A nanobody against an antibiotic biosynthesis monooxygenase

An arginine stood on a loop of the target, just beyond a helix and next to an aspartate, placing opposite charges side by side near a hydrophobic pocket. The target was an antibiotic biosynthesis monooxygenase from Actinomycetes, and the binder was a nanobody. All complexes were modeled, so structures and binding outcomes alike were predictions rather than measurements.

Target sequence: MSAKIIQYRTRREAAAENRRLVEAVLREAAQVADIQYAAFQQDDGVTFVHIVSQGSAQLTGLASFAEFQRDFDSRVEPGSRTTTTVDVLGLAVAPTPAAAPGA

Starting nanobody: QVQLVESGGGLVQPGGSLRLSCVDSRSVLSRYDPNWYRQAPGKERELVAALKTFWDPKYADSVKGRFTISRDNAKNTVYLQMRDLKPEDTAVYYCNLVYFRTKKRTPWGQGTQVTVSS

Folding the sequences together gives this model.
């Protein structure tokens, strides 16, 4: 099983909006079975890292993801987006009592 | 309706290069994934390149490493940079946009002819 690690930098003035959009994707994705997705903002405030290990088609189909993709290129420093494909060794995530399975 | 105008085609010798352009008159490029297709006489239209915005672009195996899809949002323009052209690349090239949410496609334009003469 493989995952994609996507990394890019935003323009500084676009970082807050990009963060808001990513947080919306994370909230919606948390309600969809079979999506395995994590996102990070580095301490420089402008570098974002996304890890998608399962459910990229389902993730791409979310309304929040369509909004995230809208104007993506204008938020991102040209040429900064990279993708690395990795083998998944495993995931160690504690169960979340607030989220029901399959919700 | 989004209307697309392709340009940049022409006659070129094998090994040559061309850059195709596709201009969107409605200035809404940032809401779509752009694609390039081509159609040779008597053949079906085939995908050449797809720009996936957040994800990596996809290419037909026959053009991988030789063609590059890109966009310039300030000019509302999609590009296809073609290098190391071969006679089998001879076709009419069309651009197309796929809307993020509905996956609906824009109507086909007139296309631009690329001829690679041996």
């Amino acid at each position: 099983m493989s995952a994609k690690i996507i990394q890019y930098r935003t323009r500084r003035e676009a970082a807050a909006e990009n963060r808001r959009l990513v947080e919306a994707v994370l909230r919606e994705a948390a309600q969809v079975a079979d999506i395995q997705y994590a996102a990070f903002q580095q301490d420089d405030g402008v570098t974002f890292v996304h890890i998608v290990s399962q459910g990229s088609a389902q993730l791409t189909g979310l309304a929040s993801f369509a909004e995230f993709q809208r104007d993506f290129d204008s938020r991102v420093e040209p040429g900064s987006r990279t993708t690395t494909t990795v083998d998944v060794l495993g995931l160690a995530v504690a169960p979340t009592p607030a989220a029901a399975p399959g919700a | 309706q989004v209307q697309l105008v392709e340009s940049g085609g022409g006659l070129v010798q094998p090994g040559g290069s061309l850059r195709l352009s596709c201009v969107d008159s409605r200035s809404v490029l940032s809401r779509y994934d752009p694609n390039w297709y081509r159609q040779a006489p008597g053949k079906e239209r085939e995908l050449v390149a797809a720009l996936k915005t957040f994800w990596d672009p996809k290419y037909a195996d026959s053009v991988k490493g030789r063609f590059t899809i890109s966009r310039d949002n300030a000019k509302n323009t999609v590009y296809l940079q073609m290098r190391d052209l071969k006679p089998e690349d001879t076709a009419v090239y069309y651009c197309n946009l796929v809307y993020f949410r509905t996956k609906k496609r824009t109507p086909w334009g007139q296309g631009t002819q690329v001829t690679v003469s041996s």

Numbering ran sequentially along each chain, without an antibody scheme. That arginine and aspartate were the target's Arg70 and Asp71, and they faced the binder's CDR1 loop. From CDR2, Phe54 nestled among the target's Ile6, Tyr8, His50, Phe65, Phe68 and Phe72, while Trp55 lay against its Ile6, Val52, Ser56, Leu59 and Phe65. CDR3 rested on the helix carrying the target's Ala66 and Glu67. Each step edited the binder and was compared with the parent, the best design so far.

The first step, Arg31→Tyr in CDR1 with Lys52→Ile in CDR2, outperformed the parent in silico. Arg31 had pressed a positive charge against the target's Arg70, and tyrosine kept the contact without the likely repulsion. Lys52 had only grazed the target's Gln69, and isoleucine found no steady partner, although the binder's Thr53 gained a backbone hydrogen bond to Gln69. Both edits were carried forward.

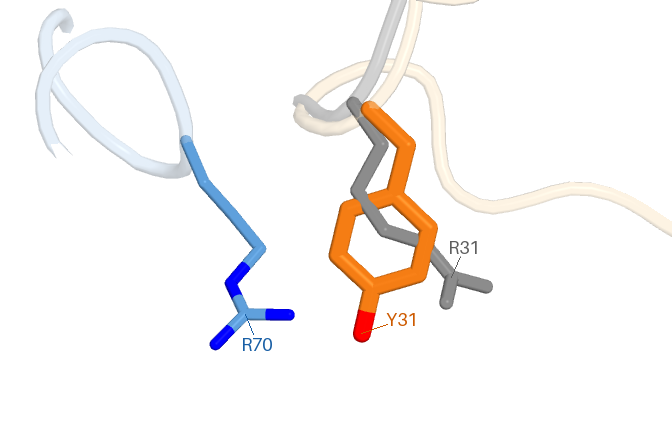
Arg31→Tyr beside Arg70, with the old side chain gray, the new one orange and target residues blue. Dashes in these pictures mark polar contacts in a single prediction; the description keeps to bonds found in a majority of the models.

Next came Ser30→Gly and Tyr31→Glu in CDR1, and this design was more likely to bind, by the model. Glycine gave up serine's side-chain contacts with the target's Asp71 but made a backbone-to-backbone hydrogen bond to it. Glutamate formed a salt bridge with the target's Arg70, a plausible source of the gain, while the binder's Arg101 lost contact with Ala66. Both edits joined the parent.

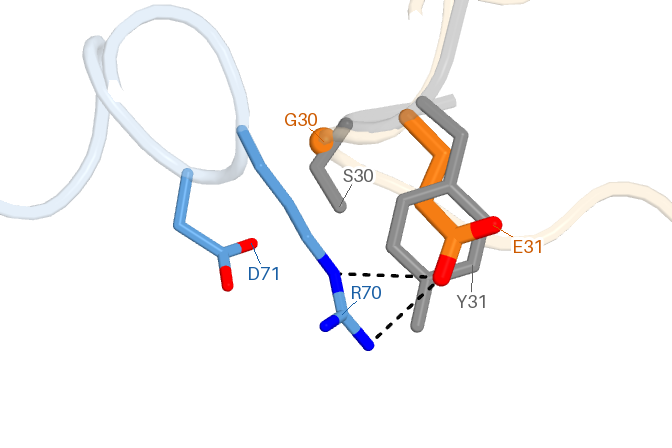
Ser30→Gly and Tyr31→Glu opposite the target's Arg70 and Asp71.

Pro57→Ile in CDR2 with Arg101→Pro in CDR3 was far inferior by the score. Isoleucine leaned more firmly on the target's Arg81, but the binder's Asp56 lost its salt bridge there. Proline could not replace Arg101's salt bridge to the target's Glu67, and the binder's Gly30 lost its bond to Asp71. The new contacts apparently did not make up for these losses.

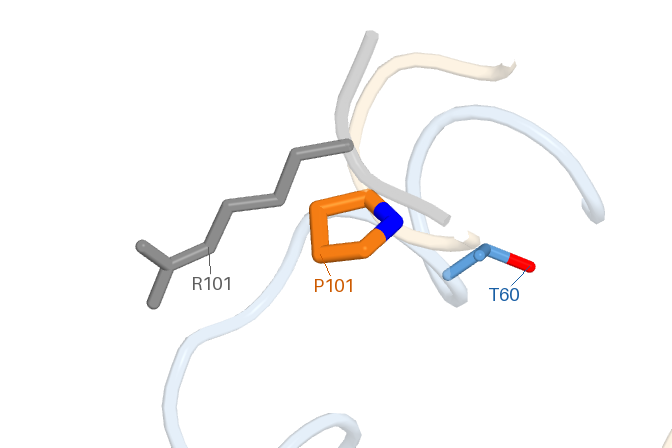
Arg101→Pro with the target's Thr60, the old binder laid onto the new pose.

With Phe54→Leu and Asp56→Glu in CDR2, the design greatly underperformed in silico. The model could not place it reliably, so only the old contacts offered clues. Leucine lacked the ring that had suited the aromatic pocket. Glutamate kept the charge but was longer, perhaps too long to pair with the target's Arg81 and Thr83 as Asp56 had.

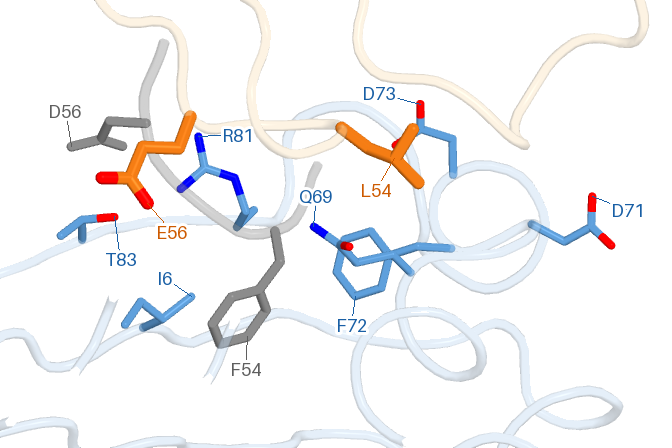
Phe54→Leu and Asp56→Glu overlaid on the parent's pose, near the target's Ile6, Phe72, Arg81 and Thr83.

Pairing Phe54→Leu with Asp33→Glu in CDR1 also left the design far less likely to bind, by the model, with no dependable placement. Asp33 had merely brushed the target's Gln69. Suspicion therefore fell on the leucine shared with the previous step, though it was never tried alone.

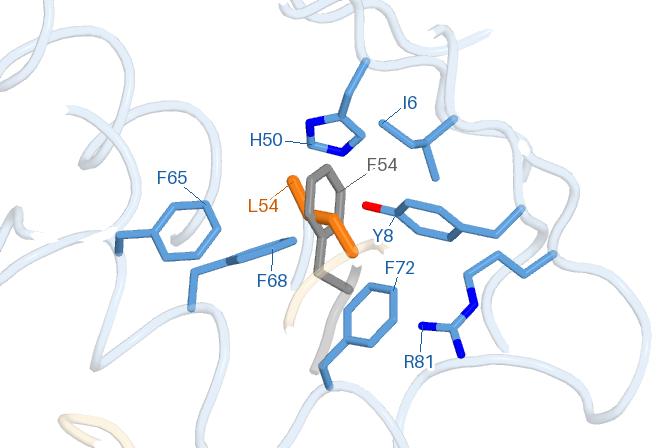
Phe54→Leu among the target's Ile6, Tyr8, His50, Phe65, Phe68 and Phe72.

Gly30→Arg and Thr53→Asp together proved far inferior by the score, and the binding geometry was uncertain. Thr53 had rested against the target's Gln69 and Phe72, where a carboxylate might have been costly to bury. Arginine at position 30 also brought positive charge toward the target's Arg70.

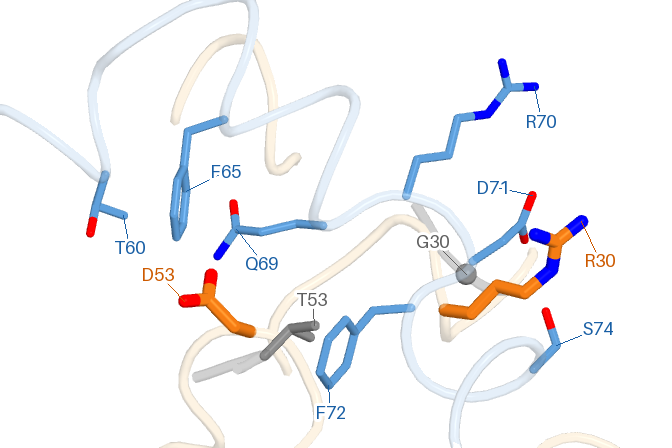
Gly30→Arg and Thr53→Asp overlaid on the parent's pose, near the target's Gln69, Arg70, Asp71 and Phe72.

The CDR1 edits Leu29→Phe and Asp33→Gln underperformed in silico. The old residues had only skimmed the target's Asp71 and Gln69, and the new ones made no lasting contact. In CDR3, Lys103 lost a hydrogen bond to the backbone of the target's Thr60, but the local contacts explained little.

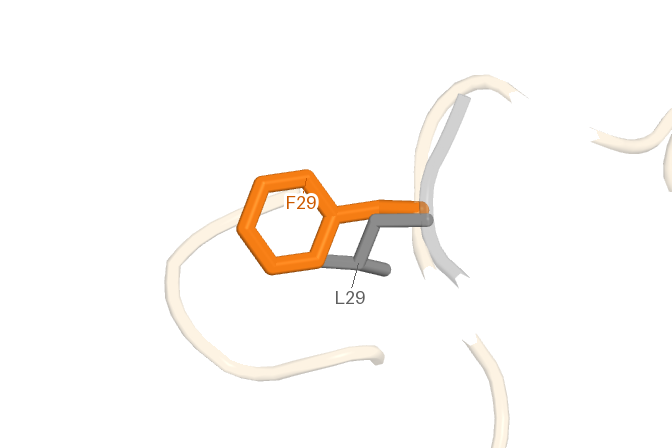
Leu29→Phe, with no target residue close enough to draw.

After Gly30→Ala and Phe54→Trp, the design was much less likely to bind, by the model, and had no trustworthy pose. Tryptophan was still aromatic, but its larger ring system may have overfilled the pocket. Alanine could also have disturbed the backbone that met the target's Asp71.

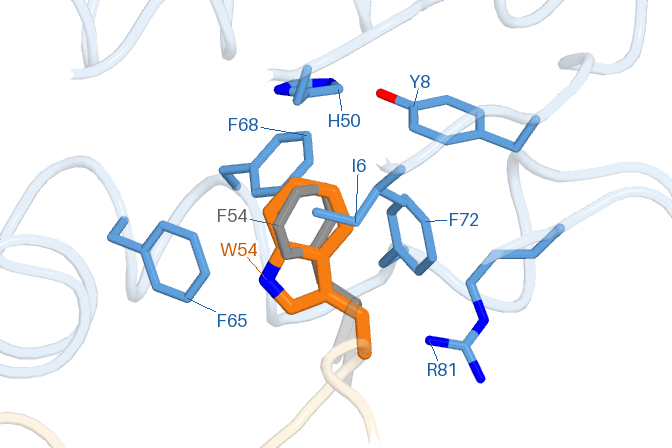
Phe54→Trp among the target's Ile6, Tyr8, His50, Phe65, Phe68 and Phe72.

Asp56→Ser with Phe100→Ser in CDR3 greatly underperformed the parent in silico, and the model settled on no clear arrangement. The first serine lacked the charge to pair with the target's Arg81. The second was small and polar where a broad ring had covered the target's Ala66, Gln69 and Arg70. Either loss could have been responsible.

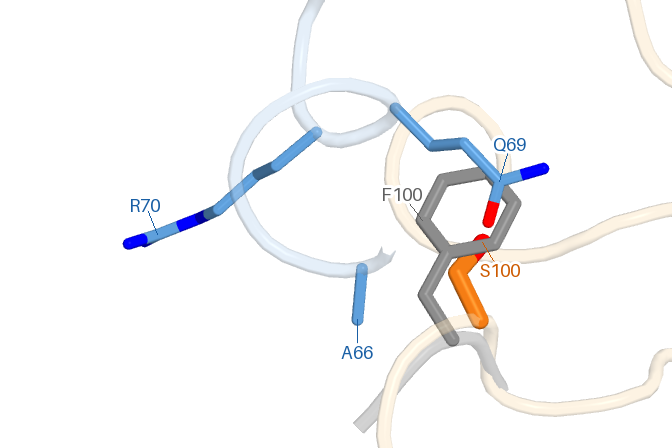
Phe100→Ser overlaid on the parent's pose, beside the target's Ala66, Gln69 and Arg70.

The step combining Ile52→Lys with Tyr99→Gly in CDR3 was inferior by the score. Neither old residue had a steady partner, and of the new ones only lysine grazed the target, at Arg81. Yet the binder's Thr53 switched its backbone bond from Gln69 to Arg81, and Phe54 left the target's Tyr8 while meeting Gln69. This suggested an indirect effect through loop shape.

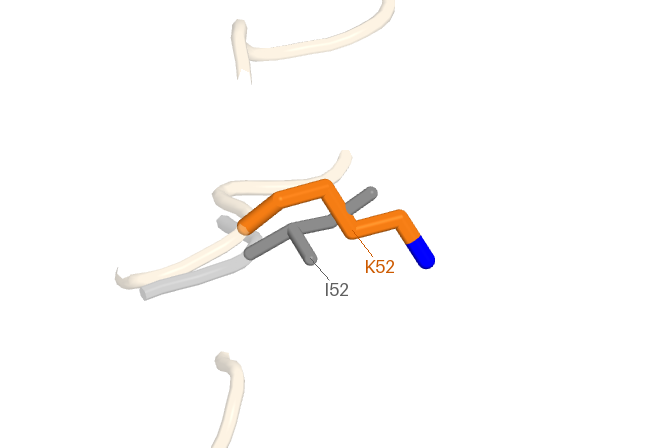
Ile52→Lys, with no target residue near enough to show.

Gly30→Lys with Pro57→Val made the design far less likely to bind, by the model. Lysine traded the backbone bond to the target's Asp71 for a like-charge contact with Arg70. Valine, like proline, hardly reached the target's Arg81, but the binder's Asp56 lost both its salt bridge there and its hydrogen bond to Thr83. Since that bridge had also broken with isoleucine at position 57, the rigid proline may have helped aim Asp56.

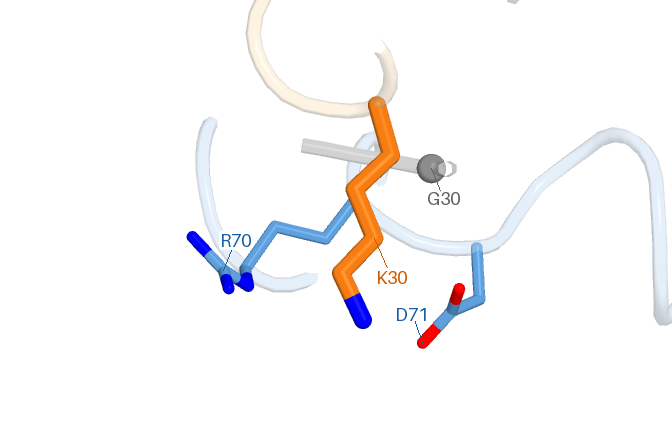
Gly30→Lys next to the target's Arg70 and Asp71.

Leu29→Tyr and Gly30→Pro underperformed in silico. Tyrosine added a hydrogen bond to the target's Ser74. Proline, which has no backbone NH and restricts the chain, kept only slight contact with the target's Asp71, and losing that backbone bond may have outweighed the addition.

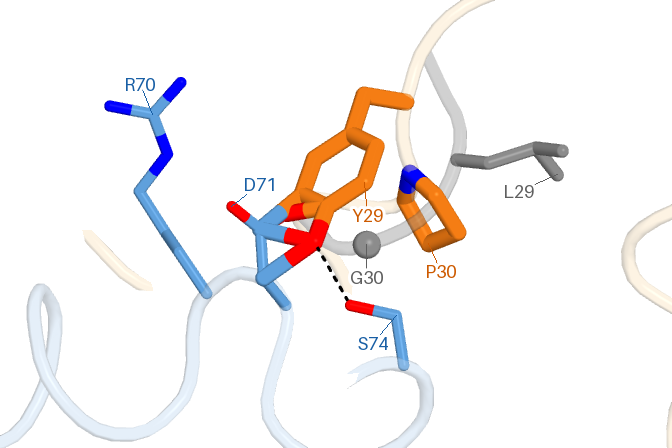
Leu29→Tyr and Gly30→Pro near the target's Arg70, Asp71 and Ser74.

Glu31→Asp with Asp56→Tyr came out far inferior by the score, with no reliable placement. Aspartate kept position 31 acidic but shortened its reach toward the target's Arg70. Tyrosine put a bulky, neutral ring where a small acid had engaged the target's Arg81 and Thr83. Together with the glutamate and serine variants, this hinted that both size and charge mattered at position 56.

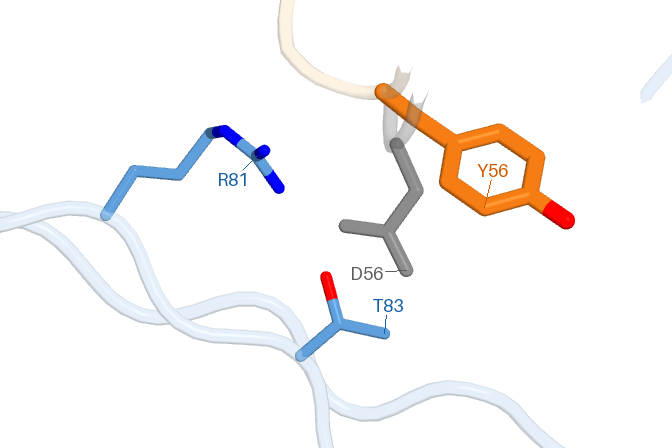
Asp56→Tyr overlaid on the parent's pose, beside the target's Arg81 and Thr83.

A design carrying Gly30→Tyr and Phe100→Gln was much less likely to bind, by the model, and its pose remained unresolved. Tyrosine may have crowded the approach to the target's Asp71. Glutamine, though longer than the serine tried earlier, likewise offered no flat, nonpolar face to the target's Ala66, Gln69 and Arg70.

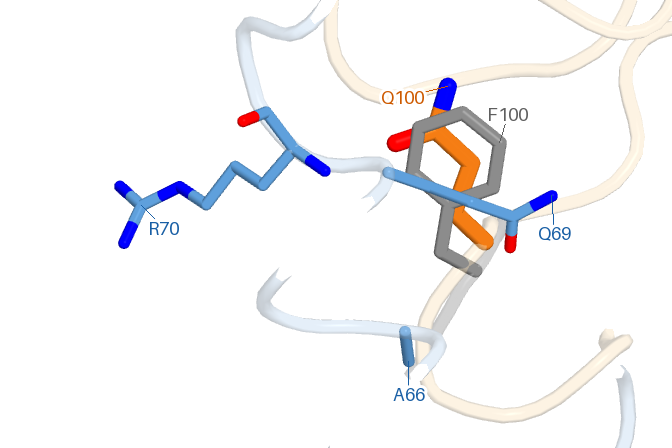
Phe100→Gln overlaid on the parent's pose, beside the target's Ala66, Gln69 and Arg70.

Gly30→Ser and Glu31→Arg, which restored the starting CDR1, underperformed the parent in silico. Serine kept the backbone bond to the target's Asp71 and regained its side-chain contacts. Arginine replaced the salt bridge to the target's Arg70 with a like-charge encounter, and the binder's Lys103 lost its bond to Thr60. Charge reversal seemed the likelier cause.

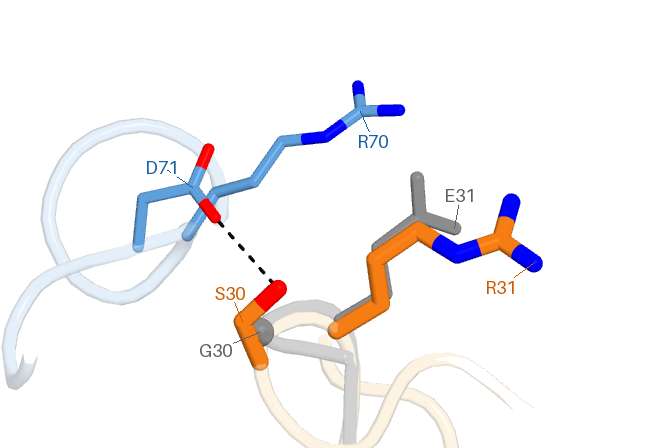
Gly30→Ser and Glu31→Arg opposite the target's Arg70 and Asp71.

Gly30→His with Phe54→Val was far inferior by the score, and the model could not dock it with confidence. Short, branched valine probably left much of the aromatic pocket empty, while histidine added bulk near the target's Asp71.

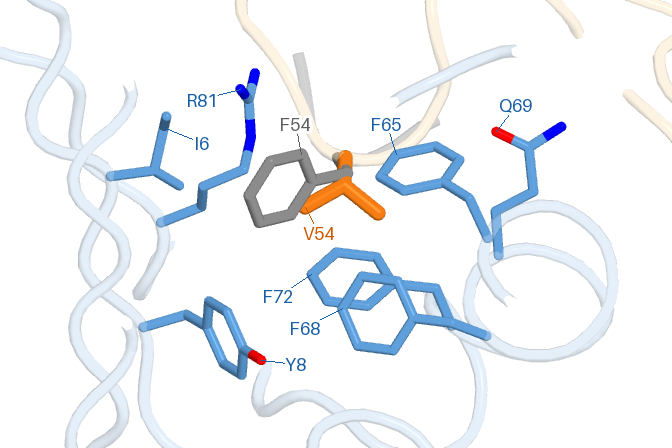
Phe54→Val among the target's Ile6, Tyr8, Phe65, Phe68 and Phe72.

The best design was therefore the one from the second step, differing from the start by Ser30→Gly, Arg31→Glu and Lys52→Ile. It far outperformed the start in silico, although its predicted interface was only moderately confident.

Final nanobody: QVQLVESGGGLVQPGGSLRLSCVDSRSVLGEYDPNWYRQAPGKERELVAALITFWDPKYADSVKGRFTISRDNAKNTVYLQMRDLKPEDTAVYYCNLVYFRTKKRTPWGQGTQVTVSS

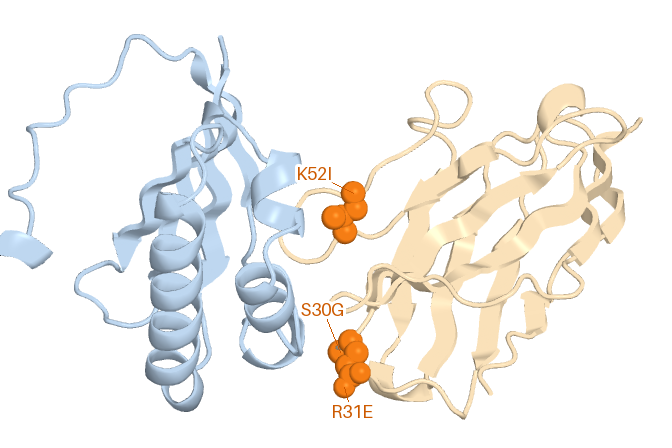
The whole final complex, with the target pale blue, the binder pale orange and the changed side chains as orange spheres.

Because edits came in pairs, the preferences at single positions remained inferences. The predictions favored a binder with phenylalanine at position 54 in the aromatic pocket, aspartate at 56 against the target's Arg81 and Thr83, and proline at 57. Around these, the best design kept Thr53 against the target's Gln69 and Phe72, Phe100 over Ala66, and Arg101 paired with Glu67. Its Trp55 in the hydrophobic patch and framework Arg71, paired with the target's Asp73, were never varied. In CDR1, the predictions favored glycine at 30 for a backbone bond to the target's Asp71, and glutamate at 31 for a salt bridge to Arg70. They weighed against positive charge at 30 or 31, bulk or proline at 30, a smaller or larger side chain at 54, and polar replacements at 100.